Minibinder design against a MerR regulator from Eubacteriales

This site, on a DNA-binding transcriptional MerR regulator from Eubacteriales, asks a binder to handle two kinds of chemistry at once. A patch built around a tyrosine and a leucine offers surface to bury, while the lysines and arginines nearby need either water or polar partners. The starting design, a minibinder of 64 residues, meets this surface with two helices. All structures and outcomes here are predictions from models, and none has been checked by experiment.

Target sequence: MKQYSIRVISEITQFPASTLRYYEKLGLLKGVERDKNGLRIYNEVHLQQLRSIKCFKDCGMSLGEICKFYKYENDLEGNIEEILDLILNSEKELTDRIGEMQEQLLHIQHKVRYYQGIKHAIVHHEKWGRFEDYA

Starting binder: MSPGERRALEKRLPALFQTIERLERFIREARASGSSSPRVIRALERRLREYERRFQAALNRLEA

The binder's L13 and F17, on helix 1, and F55 and L59, on helix 2, gather around target Y22. Its E10 and E24 form salt bridges with target K25 and K57 respectively, and its E63 pairs with target R21 and R40. Every mutation is made in the binder and judged against the baseline, meaning the best design up to that point.

Trial 1. F55Y adds a hydroxyl to the helix 2 ring that rests against target S18 and Y22. The result is a large predicted loss, and F55 stays. The variant has no reliable bound position, so its contacts cannot be read. One possibility is that the ring tip has neither room nor a hydrogen-bond partner for a hydroxyl.

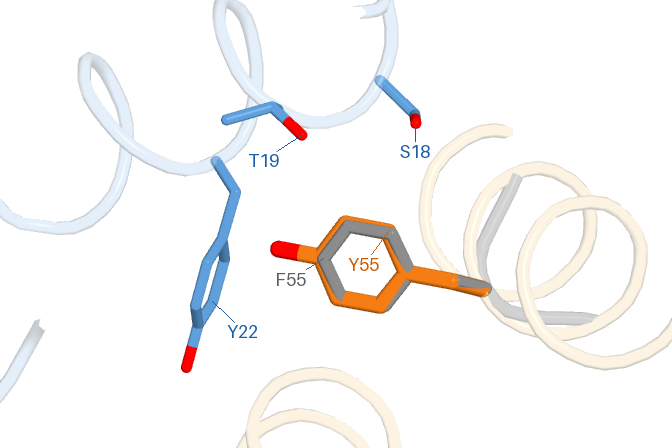
F55Y laid onto the baseline pose, with the old side chain in gray, the new one in orange and target S18, T19 and Y22 in blue. Throughout, dashed lines are the polar contacts of just the one model drawn; the text counts only contacts that most of the models share.

Trial 2. F17H puts a smaller, more polar ring on helix 1, where phenylalanine contacts target T19, Y22 and L63. Predicted binding is about the same, and the baseline keeps F17. Histidine still lies against T19 and Y22 but gives up L63, which suggests that a flat ring against the first two supplies much of what this position needs.

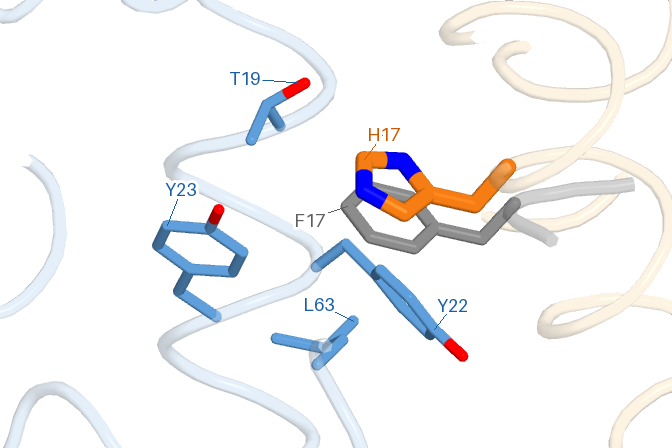
F17H among target T19, Y22, Y23 and L63.

Trial 3. N60D turns a helix 2 amide, hydrogen-bonded to target R21, into a carboxylate. Predicted binding is improved, and the variant becomes the baseline. D60 forms a salt bridge with R21, and binder L59 gains a backbone hydrogen bond to the same arginine. Aspartate has nearly the shape of asparagine, so the complementary charge is the likely source of the gain.

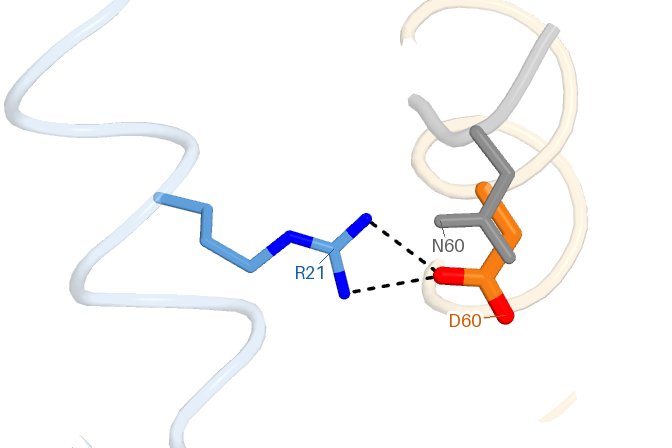
N60D beside target R21.

Trial 4. L59V shortens the helix 2 leucine that touches target S18 and R21 and makes that backbone hydrogen bond. Predicted binding is sharply reduced, and the mutation is dropped. No dependable complex emerges. Valine branches at its beta carbon, right beside the backbone, and may crowd this spot or weaken the helix locally.

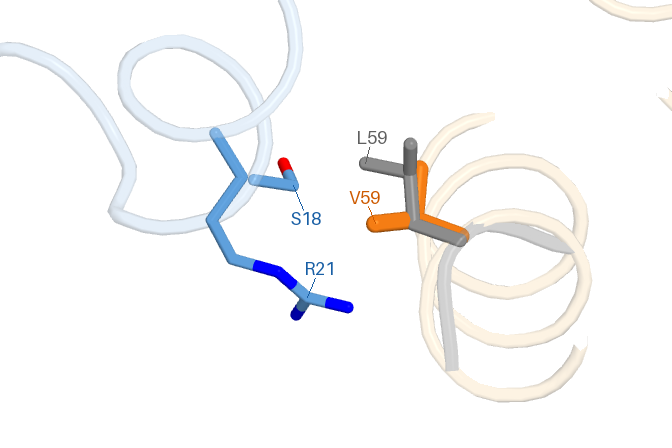
L59V placed on the baseline pose, next to target S18 and R21.

Trial 5. L13G+Q56K removes the helix 1 side chain that lies against target Y22 and K25, and puts lysine in place of a helix 2 glutamine that only grazes target S18 and R21. The pair brings a large predicted loss, and neither mutation is kept. The binder can no longer be placed with confidence. Glycine may cost both packing and helix stability, and lysine may be repelled by R21, but their effects cannot be separated.

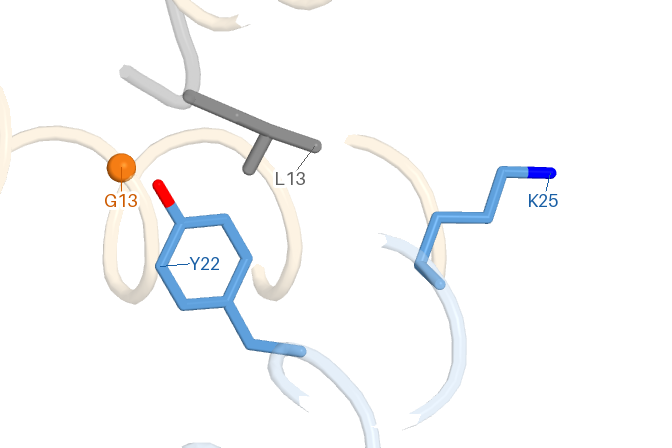
The L13G mutation, with target Y22 and K25.

Trial 6. R25A trims a helix 1 arginine that hydrogen-bonds to the backbone of target G60, in a loop. Predicted binding is reduced, so R25 remains. Alanine makes no lasting contact with the target, presumably because reaching that backbone takes a long side chain with a hydrogen-bond donor at its end.

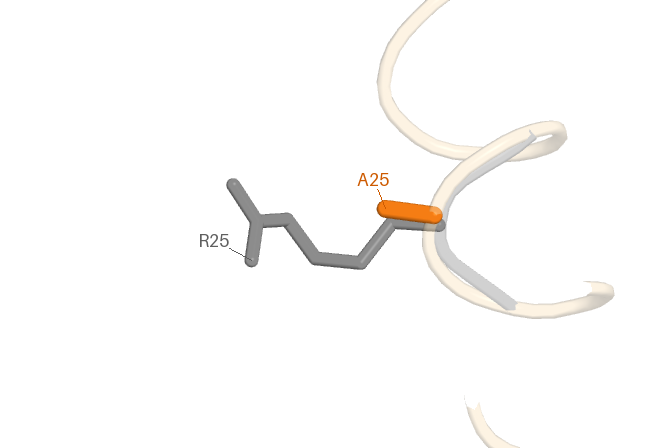
R25A, with the old binder laid onto the new pose and no target residue near enough to draw.

Trial 7. A32Y places a large ring on helix 1, where alanine just brushes target E100 and Q104. Predicted binding is essentially unchanged, and the baseline stands. The tyrosine settles against target M101, while binder L59 loses its backbone hydrogen bond to target R21. These changes may offset each other, or the added contact at this edge may simply be worth little.

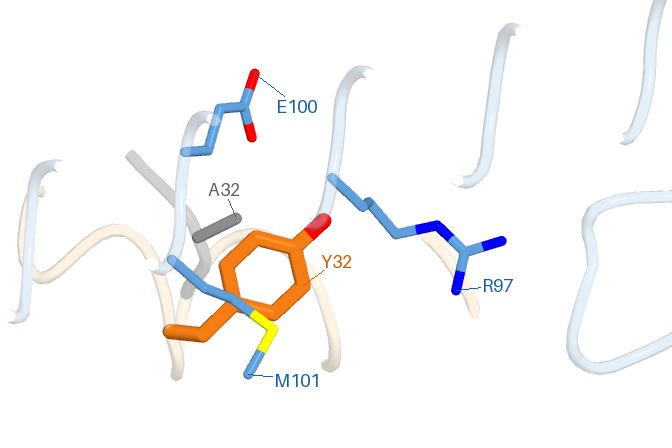
A32Y near target R97, E100 and M101.

Trial 8. L59S puts a small polar residue in place of the leucine that meets target S18 and R21. This gives a predicted gain and is carried forward. Serine keeps the S18 contact and hydrogen-bonds to R21. Elsewhere, binder E21 now presses against target L63, binder R31 gains a backbone hydrogen bond to target Q104, and binder E63 trades its salt bridge with R21 for packing. An unbranched, hydroxyl-bearing side chain plausibly suits these polar neighbors, and the loss with valine now looks more like a matter of shape than of reduced size.

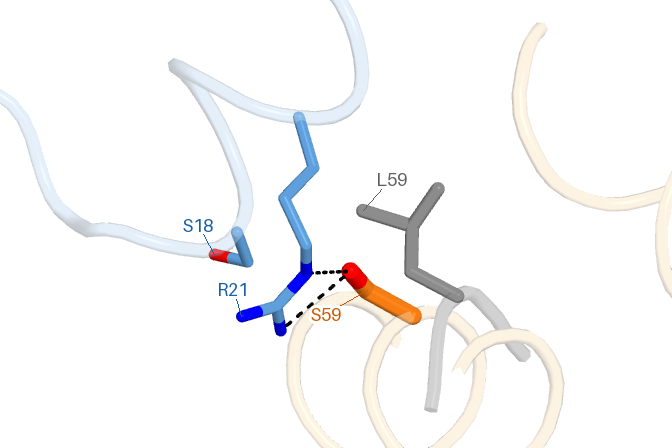
L59S alongside target S18 and R21.

Trial 9. E10D+Q56T shortens two side chains: the helix 1 glutamate that lies against target K25 and forms a salt bridge with it, and the helix 2 glutamine that now rests on target S18. Together they improve predicted binding, and both enter the baseline. D10 keeps the salt bridge without the packing, while T56 keeps its contact with S18 and adds a hydrogen bond to it. That bond is a tempting explanation, but neither mutation is tested alone, so the credit belongs to the pair.

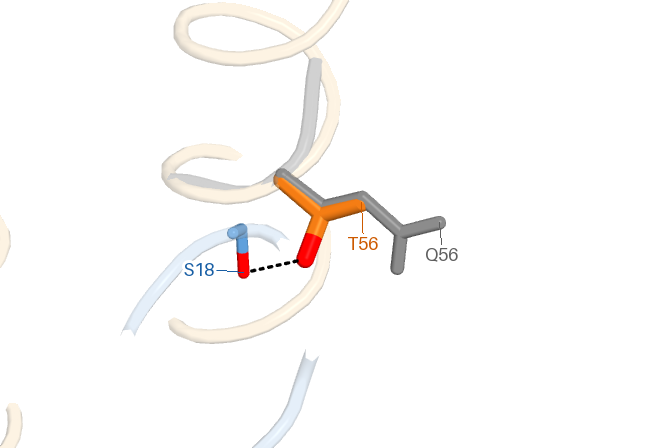
The Q56T mutation, with target S18.

Trial 10. F17P replaces the ring that covers target T19, Y22 and L63 with proline. A large predicted loss follows, and F17 is retained. The model finds no convincing arrangement for the complex. Proline lacks both an aromatic face and the backbone NH that a helix uses for hydrogen bonding, so it probably disturbs helix 1 as well as the contact.

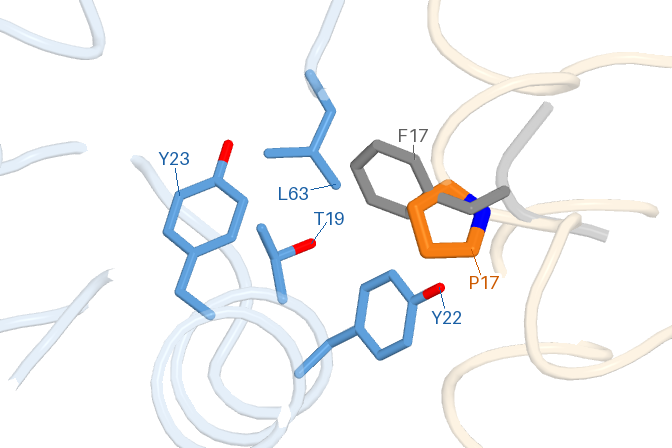
F17P overlaid on the baseline pose, with target T19, Y22, Y23 and L63.

Trial 11. R28A removes a helix 1 arginine that lies against target R97, an arrangement that brings two positive charges close together. Predicted binding is reduced, and the baseline keeps R28. Alanine has no persistent target contact, and binder A32 also loses its packing against R97. The contact made by the long side chain appears to be worth more than the repulsion costs; arginines can stack against each other despite their like charges.

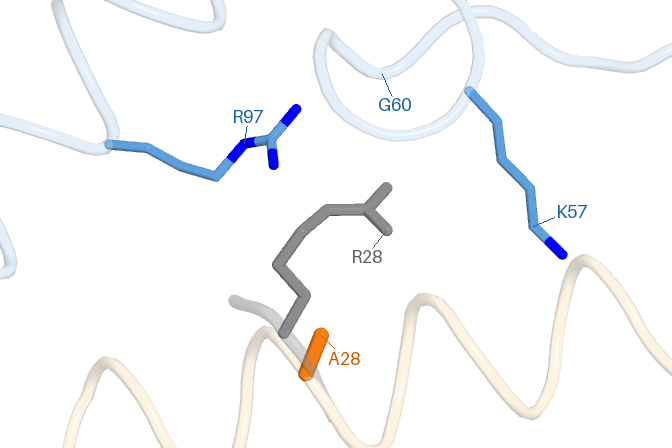
R28A with target K57, G60 and R97.

Trial 12. E24D takes one methylene out of the helix 1 glutamate that pairs with target K57. The outcome is a predicted loss, so E24 stays. Aspartate holds no steady contact with the target. Farther along the helix, binder R31 and A32 lose their backbone hydrogen bonds to target Q104, and A32 comes away from target R97. The charge is the same, so reach seems to matter, and this salt bridge may help seat the end of the helix.

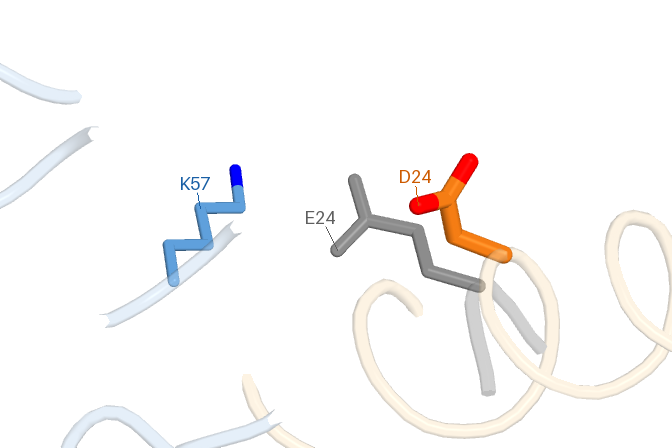
E24D and target K57.

Trial 13. R28D reverses the charge of the binder arginine that sits against target R97. Predicted binding is greatly reduced, and the mutation is discarded. Charge alone would suggest a new salt bridge, but no trustworthy bound structure appears. Aspartate may be too short to replace the arginine's packing, and it also favors a helix less than arginine or alanine does.

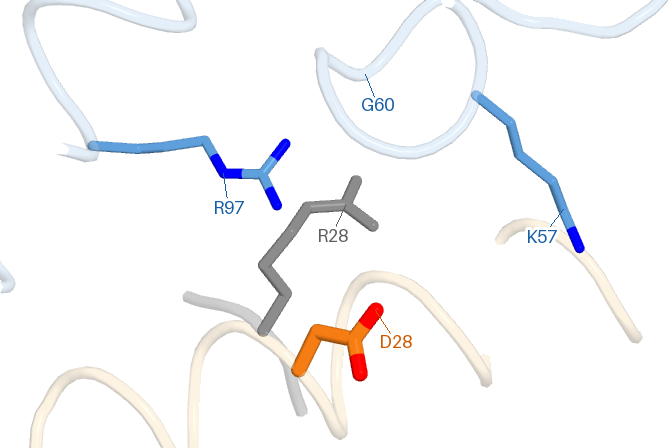
R28D shown with target K57, G60 and R97.

Trial 14. E29R reverses the charge of a helix 1 glutamate in marginal contact with target E100. There is no clear change in predicted binding, and E29 is kept. The arginine does form a salt bridge with target E93. An ion pair at the rim of an interface may only just repay the cost of shedding water and ordering a flexible side chain.

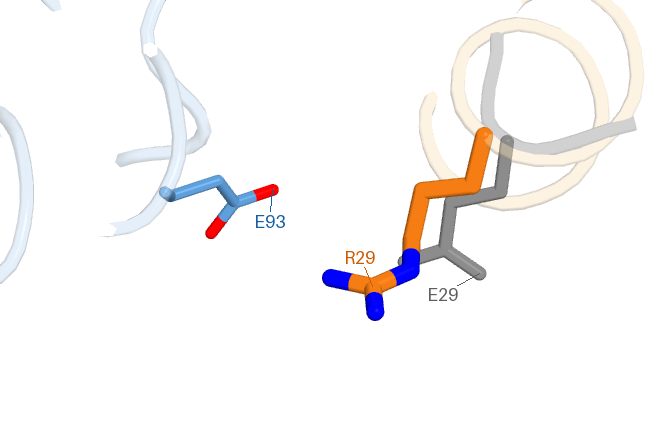
E29R beside target E93.

Trial 15. A32S adds a hydroxyl to the alanine that, in this baseline, touches target R97 and makes a backbone hydrogen bond to target Q104. Predicted binding holds roughly level, and the mutation is not adopted. Serine keeps the Q104 bond and loses the R97 contact. Taken with A32Y, this suggests that the side chain here matters little.

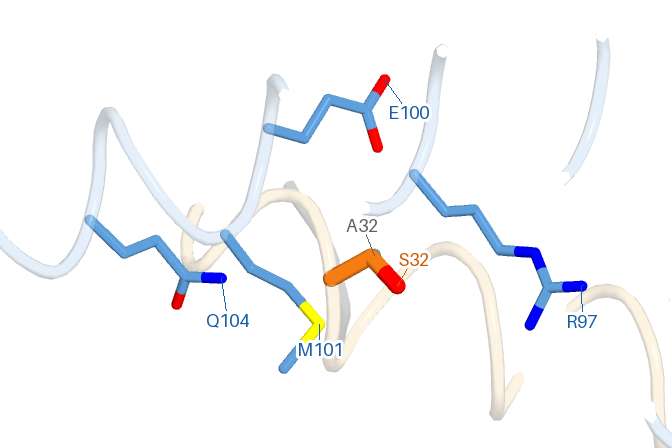
A32S among target R97, E100, M101 and Q104.

Trial 16. R28N substitutes a short, neutral amide for the arginine next to target R97. The predicted loss is large, and R28 again remains. Asparagine finds no stable partner. Binder R31 and A32 lose their backbone hydrogen bonds to target Q104, and A32 leaves R97, although binder S33 picks up a backbone hydrogen bond to Q104. All three replacements lack arginine's reach, and the weak helix preference of asparagine and aspartate may explain why they fare worse than alanine.

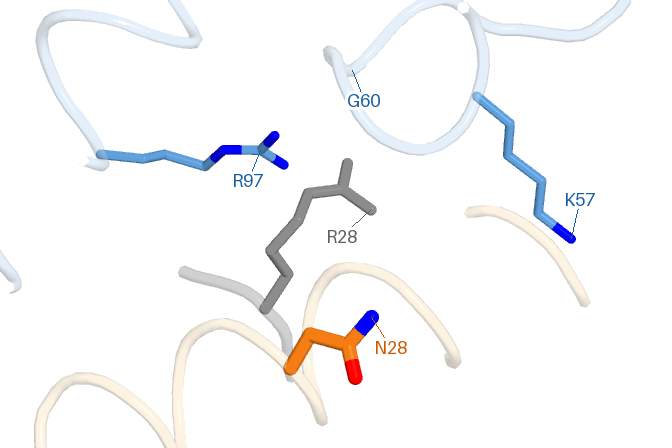
R28N in the region of target K57, G60 and R97.

Trial 17. F17L keeps a hydrophobic side chain against target T19, Y22 and L63 but removes the ring. Predicted binding is strongly reduced, and F17 stays. The modelled complex is too uncertain to interpret. Since histidine is tolerated, albeit in an earlier baseline, while leucine and proline are not, flat aromatic shape seems to count for more here than hydrophobicity.

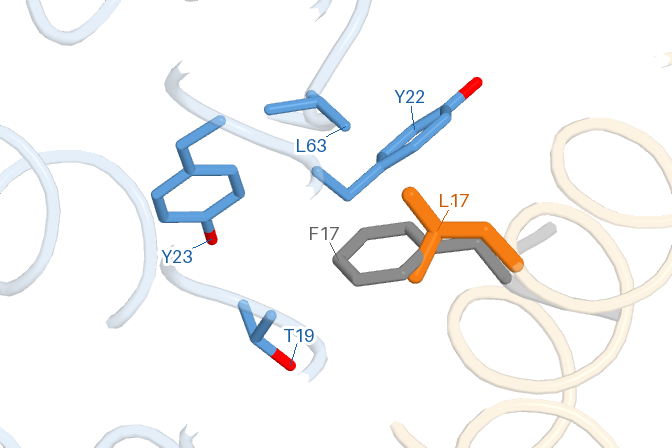
F17L set onto the baseline pose, with target T19, Y22, Y23 and L63.

Trial 18. L13M exchanges the leucine against target Y22 and K25 for a more flexible side chain of similar size. Predicted binding is about unchanged, and the baseline keeps L13. Methionine holds on to Y22 but not K25, and binder T56 loses its packing against target S18. A sizeable nonpolar group against Y22 may be enough at this position.

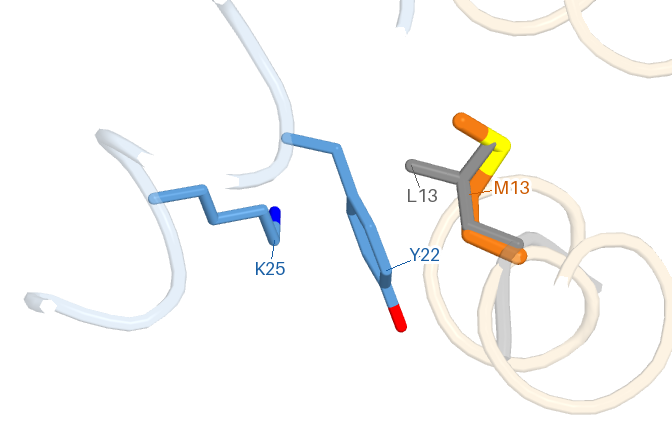
L13M next to target Y22 and K25.

Trial 19. T56Y puts a bulky ring in place of the threonine that touches and hydrogen-bonds to target S18. This produces a large predicted loss, and T56 is retained. No well-defined binding mode remains. Tyrosine carries its hydroxyl much farther from the backbone, and its rigid ring probably cannot fit a space that accepts threonine or a flexible glutamine.

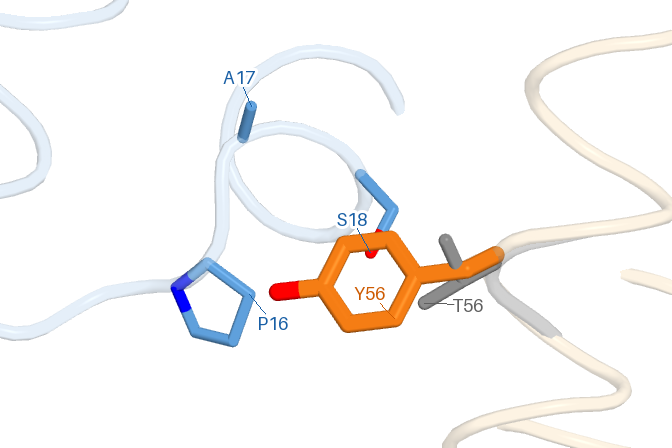
T56Y superimposed on the baseline pose, with target P16, A17 and S18.

The best design overall is the baseline from trial 9, which carries E10D+Q56T+L59S+N60D. Its predicted binding is greatly improved over the start, and its interface is modelled with confidence.

Final binder: MSPGERRALDKRLPALFQTIERLERFIREARASGSSSPRVIRALERRLREYERRFTAASDRLEA

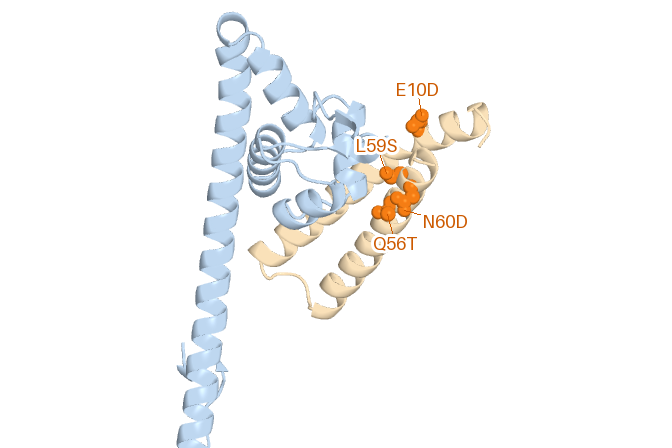
The whole final complex, with the target in pale blue, the binder in pale orange and the side chains that differ from the start as orange spheres.

The predictions favor a binder that covers target Y22 with nonpolar side chains of particular shapes. Binder position 17 wants a flat ring, phenylalanine or histidine, position 55 prefers phenylalanine to tyrosine, and position 13 accepts leucine or methionine. Facing target S18 and R21, helix 2 does best with small polar residues: serine at 59, aspartate at 60 and threonine at 56, the last supported only in combination with aspartate at 10. In the final model, binder D10 and E63 flank this region with salt bridges to target K25 and R40 respectively.

Along the later part of helix 1, the predictions favor reach: glutamate at 24 for target K57, arginine at 25 for the target's G60 backbone and E93, and arginine at 28 against target R97 despite the like charge. New contacts from binder positions 29 and 32 bring no clear predicted gain. The changes to avoid are shortening residues 24, 25 or 28, removing the aromatic ring at 17, placing tyrosine at 55 or 56 or valine at 59, and combining glycine at 13 with lysine at 56.